The target was a TfoX N-terminal domain-containing protein from Actinomycetota.

Target sequence: MMPKVSEEAIAEYDAVAAGLESAGVVRGSMFGMPCLKTGKKVLAGMFGDAMTFKLPPEPREKALALPGVEAFDPGMGRPMKEWVVIPLTQSAVWPDYAAEALEYVAG

Starting nanobody, numbered sequentially: QLQLVESGGGLVQAGGSLRLSCTASGSTIVMGWFRQGPGKEREFVASILTASGVTYYVDSVKGRFTISRDNAKNTLYLQMNSLKSEDTAVYYCAAQRGGTFWEEMHWGKGTRVTVSS

Folding the sequences together gives this model.
């Protein structure tokens, strides 16, 4: 079975990207996974139907309290400390965490 | 240092097939193929997530190329069918490791594919 990214996930990601365009955030891609960059640094990106975000401690802990949000573990059995994955079912919060991630990565 | 070694490139007629291989020297979380045609920038072709098996393809190769991975051999494959002259490029294996996901790309030296009409 070849998993596929849904049109809904892409649309929600597109809205996040559009909302940060005026702040100088540009779209990129890593291995075909769309991502958001400030300068050369990735602040967030799609992973399957979900989005990952690089967050400082307080917003990170707040995100992890939401249903379905987990530390980002891309398959090594060791979660990446500063990254969370927020599922499509929680996509309403993606814009807020993208803004938090931008502030963290840009600052 | 992760090492990526490609093989399988060569000369093939349009409509033909070719299979590329890439062996990684250590663990990866994603592996994929990029290509650089004459006078062009390097572009993404296909990728596969090591754990989940989720794949991504650039639109121009969908239905013609299939990416796969043999986890036991730590080897990535690209089966290229119905080849066209525009597929002519140097094909690069690439990967990311878990601790540097989104941040660091590891690259092979490339293998040349030439599709003649």
């Amino acid at each position: 079975m070849m998993p596929k990214v849904s049109e809904e996930a892409i649309a929600e990601y597109d809205a996040v990207a559009a909302g940060l365009e005026s702040a100088g955030v540009v779209r990129g891609s890593m291995f075909g996974m769309p991502c958001l960059k400030t300068g050369k640094k990735v602040l967030a990106g799609m992973f399957g139907d979900a989005m990952t975000f690089k967050l400082p401690p307080e917003p990170r802990e707040k995100a992890l309290a939401l249903p379905g949000v987990e530390a980002f573990d891309p398959g090594m059995g060791r979660p990446m400390k500063e990254w969370v994955v927020i599922p499509l079912t929680q996509s309403a919060v993606w814009p807020d965490y993208a803004a938090e991630a931008l502030e963290y990565v840009a600052g | 240092q992760l090492q990526l070694v490609e093989s399988g490139g060569g000369l093939v007629q349009a409509g033909g097939s070719l299979r590329l291989s890439c062996t990684a020297s250590g663990s990866t979380i994603v592996m994929g193929w990029f290509r650089q045609g004459p006078g062009k920038e390097r572009e993404f072709v296909a990728s596969i997530l090591t754990a989940s098996g989720v794949t991504y393809y650039v639109d121009s190769v969908k239905g013609r190329f299939t990416i796969s991975r043999d986890n036991a051999k730590n080897t990535l494959y690209l089966q290229m069918n119905s080849l066209k002259s525009e597929d002519t490029a140097v094909y690069y294996c690439a990967a990311q490791r878990g601790g540097t996901f989104w941040e660091e790309m590891h690259w092979g030296k490339g293998t040349r594919v030439t599709v003649s009409s």

All structures and binding changes were predicted by computation, not measured in the laboratory.

## Mutant 1: G53L

G53L replaced a glycine in the binder's CDR2 loop that only grazed target P3. The variant showed no real change in predicted affinity, and the starting design remained the current lead. The leucine did rest against P3, but a contact so near the target's N-terminus may have been too peripheral to matter.

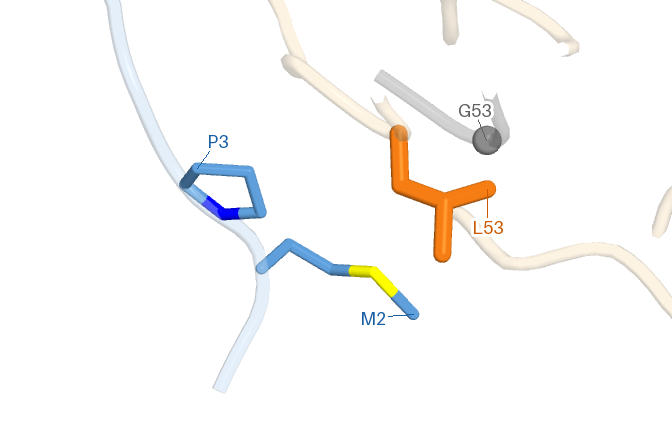
G53L beside target M2 and P3, with the old side chain gray, the new one orange and target residues blue. The close-ups each come from a single predicted structure, whose polar contacts are dashed; the text follows the consensus of the predictions, so the two can differ.

## Mutant 2: W102L

W102L shrank a CDR3 tryptophan that lay against target strand residues M30, C35, V42, G45 and W83 and hydrogen-bonded to T52. The predicted outcome for engagement of the target was a loss. Leucine reached only V42 and W83. Although still hydrophobic, it was probably too small for the site, and its side chain could not donate a hydrogen bond.

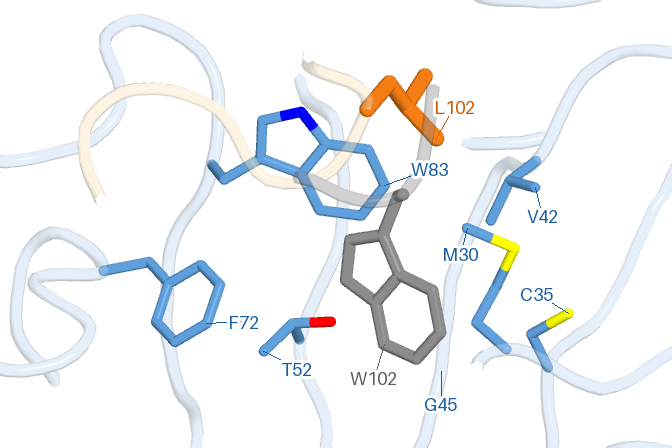
W102L among target M30, C35, V42, G45, T52 and W83.

## Mutant 3: A51G

A51G removed the methyl group from a CDR2 alanine with no consistent target contact. The mutation was neutral for predicted binding and was not kept. Glycine found no partner either. Binder Y56 lost its hydrogen bond to the backbone of target G48, which suggested that this bond contributed little.

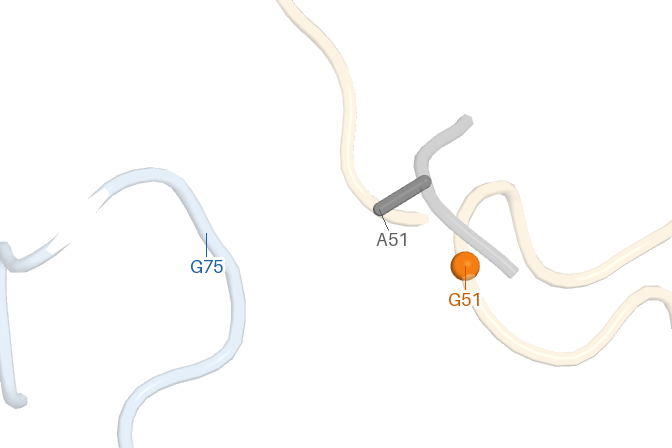
A51G shown with target G75.

## Mutant 4: G99E

G99E put an acidic side chain on a CDR3 glycine that had only brushed target M80. Modelling indicated a stronger interface, and the mutant became the current lead. The glutamate lay against target M76 and formed a salt bridge with R78 in the same loop. These additions likely explained the gain, which came even though binder Y56 lost its hydrogen bond to target G48.

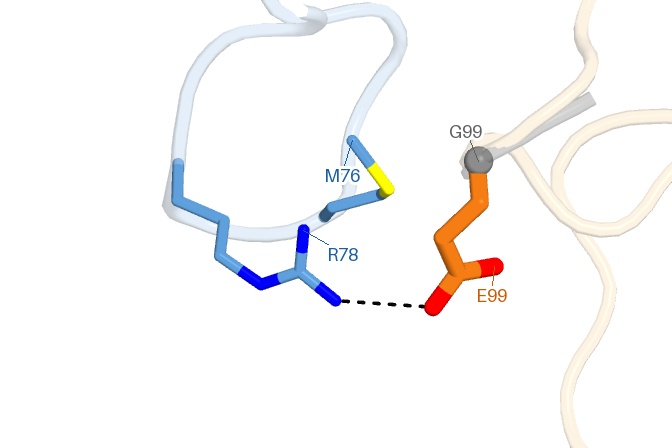
G99E with target M76 and R78.

## Mutant 5: G32Y and Y56N

G32Y enlarged a binder framework glycine in marginal contact with target F31, while Y56N replaced a tyrosine beside CDR2 that leaned on target G32 and M33. The pair was classed as strongly affinity-reducing in the prediction. No reliable binding pose emerged, so new contacts could not be assigned. A tyrosine at binder position 32 may have crowded target F31, but this mutant did not separate the two mutations.

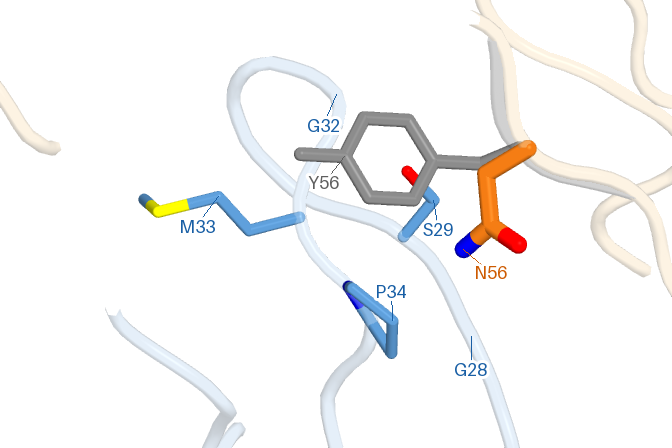
Y56N near target G32, M33 and P34, with the old binder laid onto the new pose.

## Mutant 6: G98P

G98P stiffened CDR3 at a glycine that skimmed target P74, M76 and M80. Predicted affinity was about level with the current lead, which stayed in place. Proline gained contact with target M76, but binder E99, F101 and W102 lost touch with target M76, P74 and M46, respectively. The gain and the losses may have cancelled.

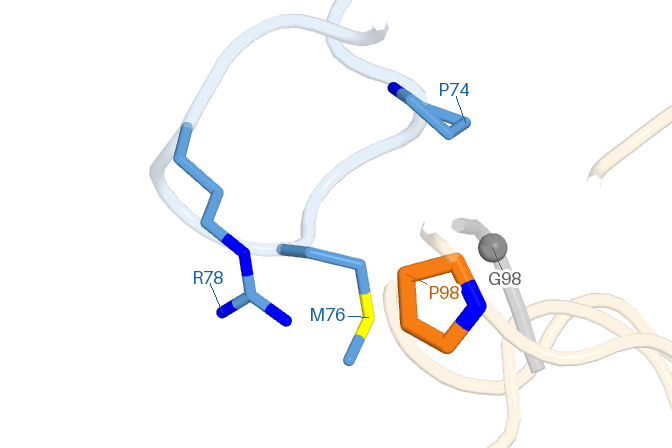
G98P beside target P74, M76 and R78.

## Mutant 7: S47F, L49M and M105L

S47F replaced a serine just before CDR2 that touched target F31 and hydrogen-bonded to its backbone. L49M changed a CDR2 contact with target F47, and M105L a CDR3 contact with target M30 and F31. The computed outcome was a loss of engagement.

The pose shifted. Binder F47 met target F31 and M33 without the hydrogen bond, M49 lay on target P74, G75 and M76, and L105 kept only F31. Binder S52 gained a hydrogen bond to the backbone of target G75, while binder A94 came away from F31. A poorer fit around target M30 and F31 was a plausible cause, though no one mutation could be blamed.

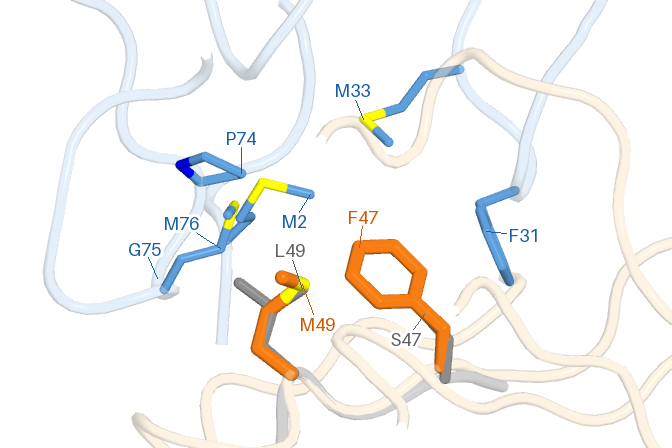
L49M and S47F with target F31, M33 and P74 to M76, with the old binder laid onto the new pose.

## Mutant 8: G32I

G32I placed a branched hydrophobic side chain on the binder glycine at the edge of target F31. It was predicted to be highly unfavorable for binding. The nanobody no longer had a dependable placement on the target. The glycine's value probably lay in the space it left for the F31 ring, which isoleucine would have occupied.

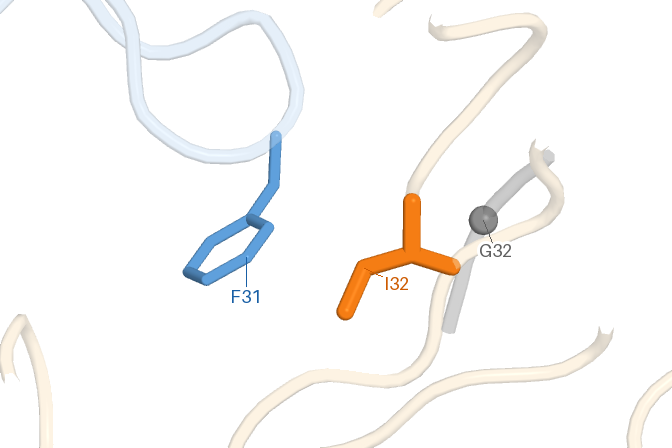
Binder mutation G32I beside target F31.

## Mutant 9: I29L, S47D and E99D

I29L altered a CDR1 residue lying along target P74, G75 and M76. S47D charged the serine bonded to target F31, and E99D shortened the glutamate that reached target M76 and R78. Together they weakened the modelled interface.

L29 kept the same partners. D47 touched target M1 and F31 but lost the backbone hydrogen bond, and D99 lost the salt bridge. Aspartate may have been too short at position 99 or poorly suited to the nonpolar surroundings of position 47.

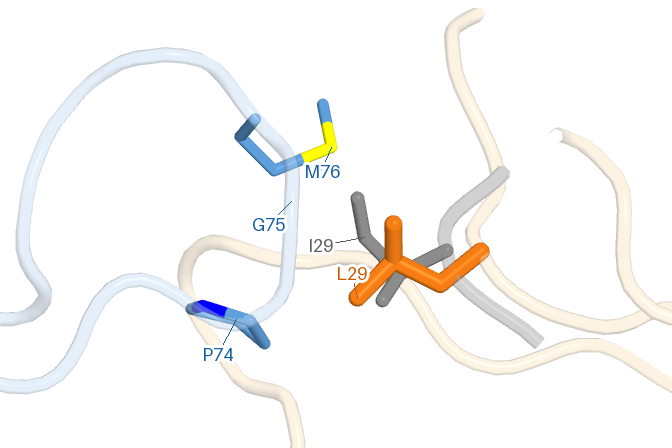
I29L against target P74, G75 and M76.

## Mutant 10: G98E

G98E added an acid next to binder E99, at the glycine lightly touching target P74, M76 and M80. The prediction classed it as affinity-reducing. E98 took over the salt bridge to target R78, leaving E99 without either R78 or M76, and binder F101 lost target P74. The neighboring acids apparently competed for one arginine, and contacts gained around CDR2 did not compensate.

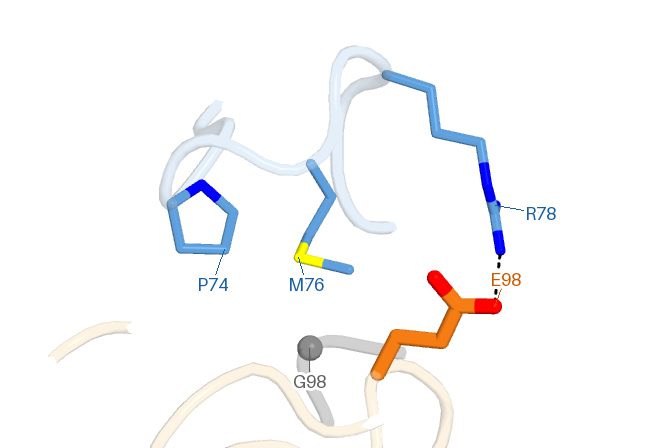
G98E with target P74, M76 and R78.

## Mutant 11: A95W

A95W put a large aromatic at the base of CDR3, where alanine scarcely reached target F31. The variant had essentially unchanged predicted affinity and was set aside. Tryptophan engaged F31 no better, so its bulk probably pointed away from the interface. Binder E103 lost its salt bridge to target K54 at no evident net cost.

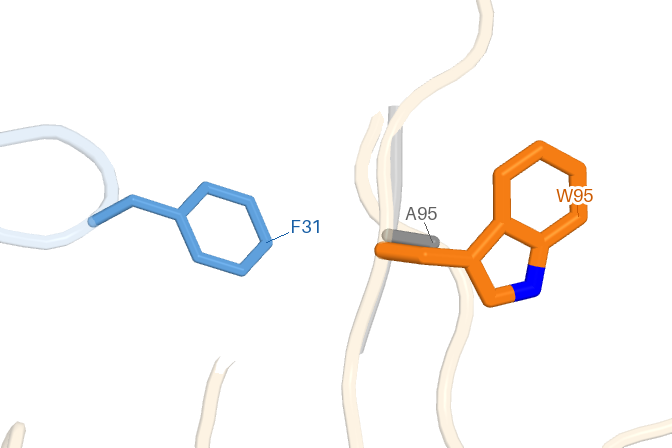
A95W shown with target F31.

## Mutant 12: S47A and A94K

S47A removed the hydroxyl from the serine bonded to the backbone of target F31, and A94K replaced an alanine at the start of CDR3 that also sat against F31. The expected outcome for engagement was a large loss. No trustworthy pose remained. A long, charged lysine beside the aromatic ring was a likely cause, but its effect could not be separated from that of the missing hydroxyl.

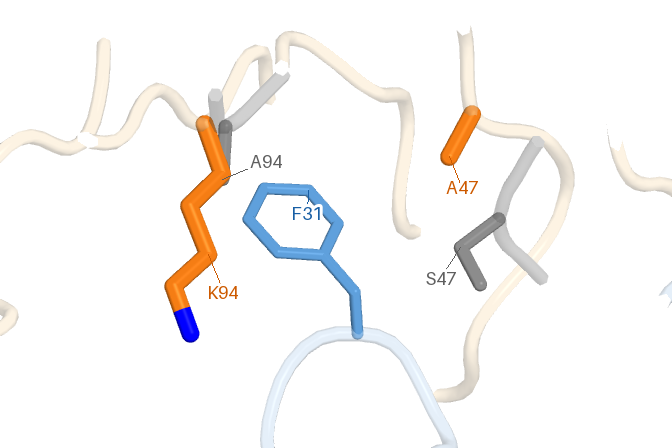
S47A and A94K around target F31.

## Mutant 13: Q96A

Q96A trimmed a CDR3 glutamine that made only glancing contact with target F31 in the current lead. It was favorable for predicted binding and was carried forward with G99E. Alanine settled against F31, with no other contact changes. A small nonpolar group presumably suited the ring better than a long polar one.

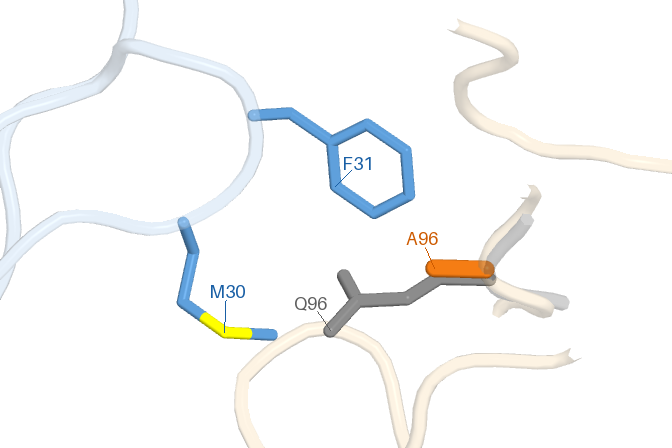
Q96A beside target M30 and F31.

## Mutant 14: G53R and G98L

G53R and G98L replaced two loop glycines with faint contacts, the first to target M2 and the second to target P74, M76 and M80. Modelling pointed to a weaker interface. R53 found no lasting partner. L98 contacted target P74, M76 and R78, but binder I29, E99 and F101 each lost a contact with that loop, so leucine may have displaced more useful neighbors. A cost from R53 could not be excluded.

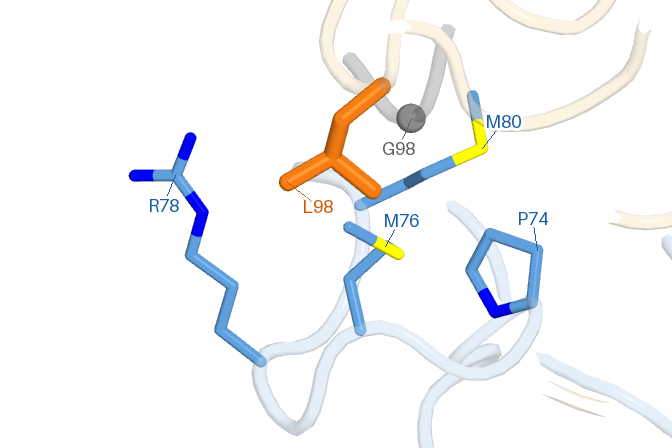
G98L among target P74, M76, R78 and M80.

## Mutant 15: G98P in the Q96A background

G98P again replaced the glycine bordering target P74, M76 and M80, now with Q96A present. It was classed as reducing predicted affinity. Proline only grazed P74 and M80, and binder W102 lost target M46. Unlike in mutant 6, it gained no M76 contact, which may have left the cost of a constrained backbone unpaid.

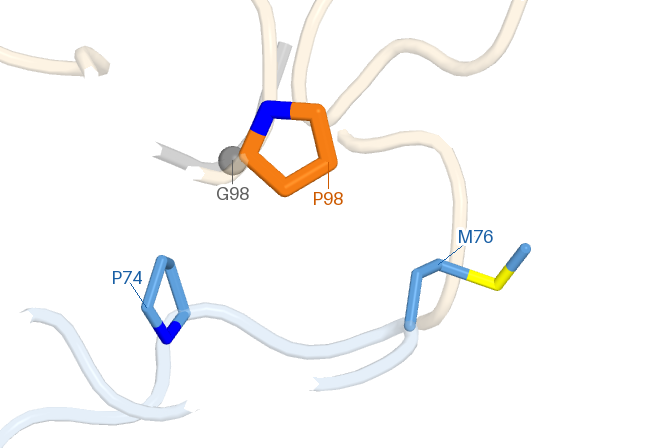
G98P near target P74 and M76.

## Mutant 16: G32D, G98R and W102R

G32D and G98R charged the binder glycines next to target F31 and the P74 loop, respectively. W102R replaced the tryptophan seated on the target's hydrophobic strands. The variant suffered a large loss in predicted affinity, and no credible pose was found. Charge at nonpolar sites was a likely reason, consistent with the earlier single mutations showing positions 32 and 102 to be sensitive, though the separate effects were unknown.

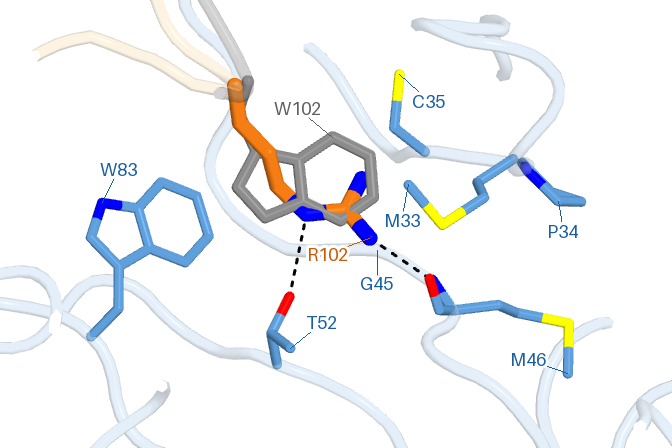
W102R with target M33, C35, G45, M46, T52 and W83.

## Mutant 17: S47R, I48F and Y56F

S47R lengthened the residue hydrogen-bonded to target F31. I48F changed an adjacent isoleucine that hardly met target M2, and Y56F removed the hydroxyl from a tyrosine resting on target V5, G32 and M33. The combination was predicted to favor binding, and all three joined the current lead.

R47 retained both the F31 contact and the backbone hydrogen bond, which F47 and D47 had lacked in earlier mutants. Neither new phenylalanine held a steady contact. Binder A51 gained target G75, while binder L49, T55 and A96 lost target F47, M2 and F31, respectively. These contacts did not explain the improvement.

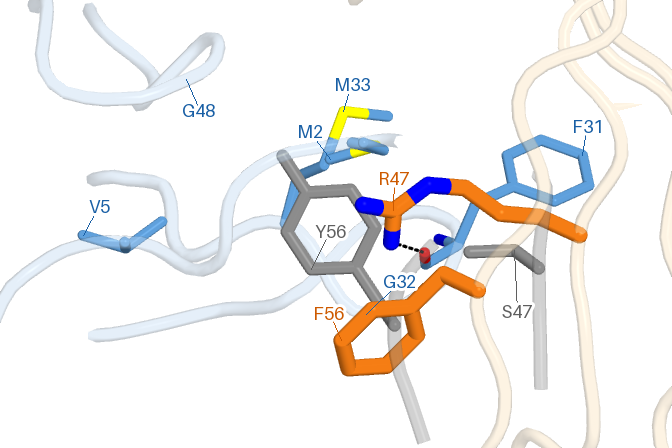
S47R and Y56F with target M2, V5, F31, G32 and M33.

## Mutant 18: I29A and G98P

I29A shortened the CDR1 isoleucine spanning target P74, G75 and M76, and G98P replaced the glycine at the fringe of the same target loop. The pair was favorable for predicted binding and entered the current lead.

A29 kept only P74, and P98 leaned on target R78, which also gained a hydrogen bond with binder S27. Binder W102 added target F72 and M80, while F101 released M80. Proline alone had been neutral or unfavorable, so the smaller residue at 29 may have let the loops settle differently. However, I29A was never tested alone, and the background had also changed.

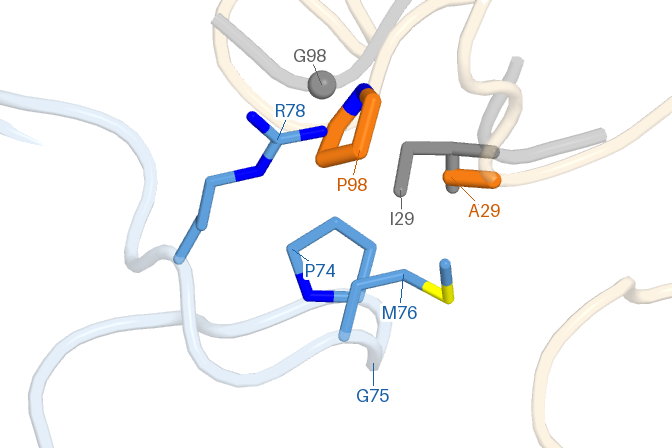
G98P and I29A beside target P74, G75, M76 and R78.

## The final design and what the target favored

The best design in the series carried I29A, S47R, I48F, Y56F, Q96A, G98P and G99E. Its predicted binding ranked far above that of the start, with a confidently modelled interface.

Final sequence: QLQLVESGGGLVQAGGSLRLSCTASGSTAVMGWFRQGPGKEREFVARFLTASGVTFYVDSVKGRFTISRDNAKNTLYLQMNSLKSEDTAVYYCAAARPETFWEEMHWGKGTRVTVSS

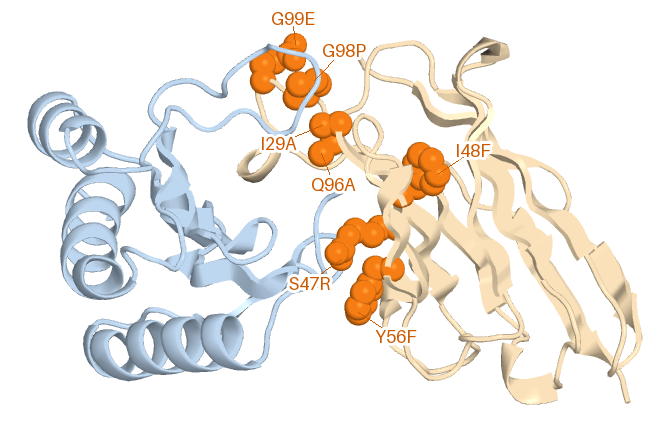
The final complex, with the target pale blue, the binder pale orange and side chains that differ from the start as orange spheres.

The predictions favored a roomy, mostly nonpolar pocket for target F31, lined by binder V30, F34, F44, A94 and M105. Glycine at binder position 32 appeared to keep it open, and alanine was preferred to glutamine at 96. Every lead had a residue at 47, serine or arginine, that hydrogen-bonded to the F31 backbone.

On the target's hydrophobic strands, they favored tryptophan at binder position 102, which combined broad packing with a hydrogen bond to target T52. Beside it, binder F101 covered target M33, F47, F72 and P74, and binder E103 paired with target K54, although neither position was varied. Along the target's P74 to M80 loop, they favored glutamate at 99, which reached R78 when introduced. In the final design, binder S27 and P98 contacted that arginine instead, and proline was part of a gain only alongside alanine at 29.

The predictions argued against bulk or charge at binder position 32, a smaller or charged residue at 102, and a second acid at 98. Lysine at 94, aspartate or phenylalanine at 47, leucine at 98 and aspartate at 99 also looked best avoided, though these, like the charges at 32 and 102, were seen only in combination with other mutations.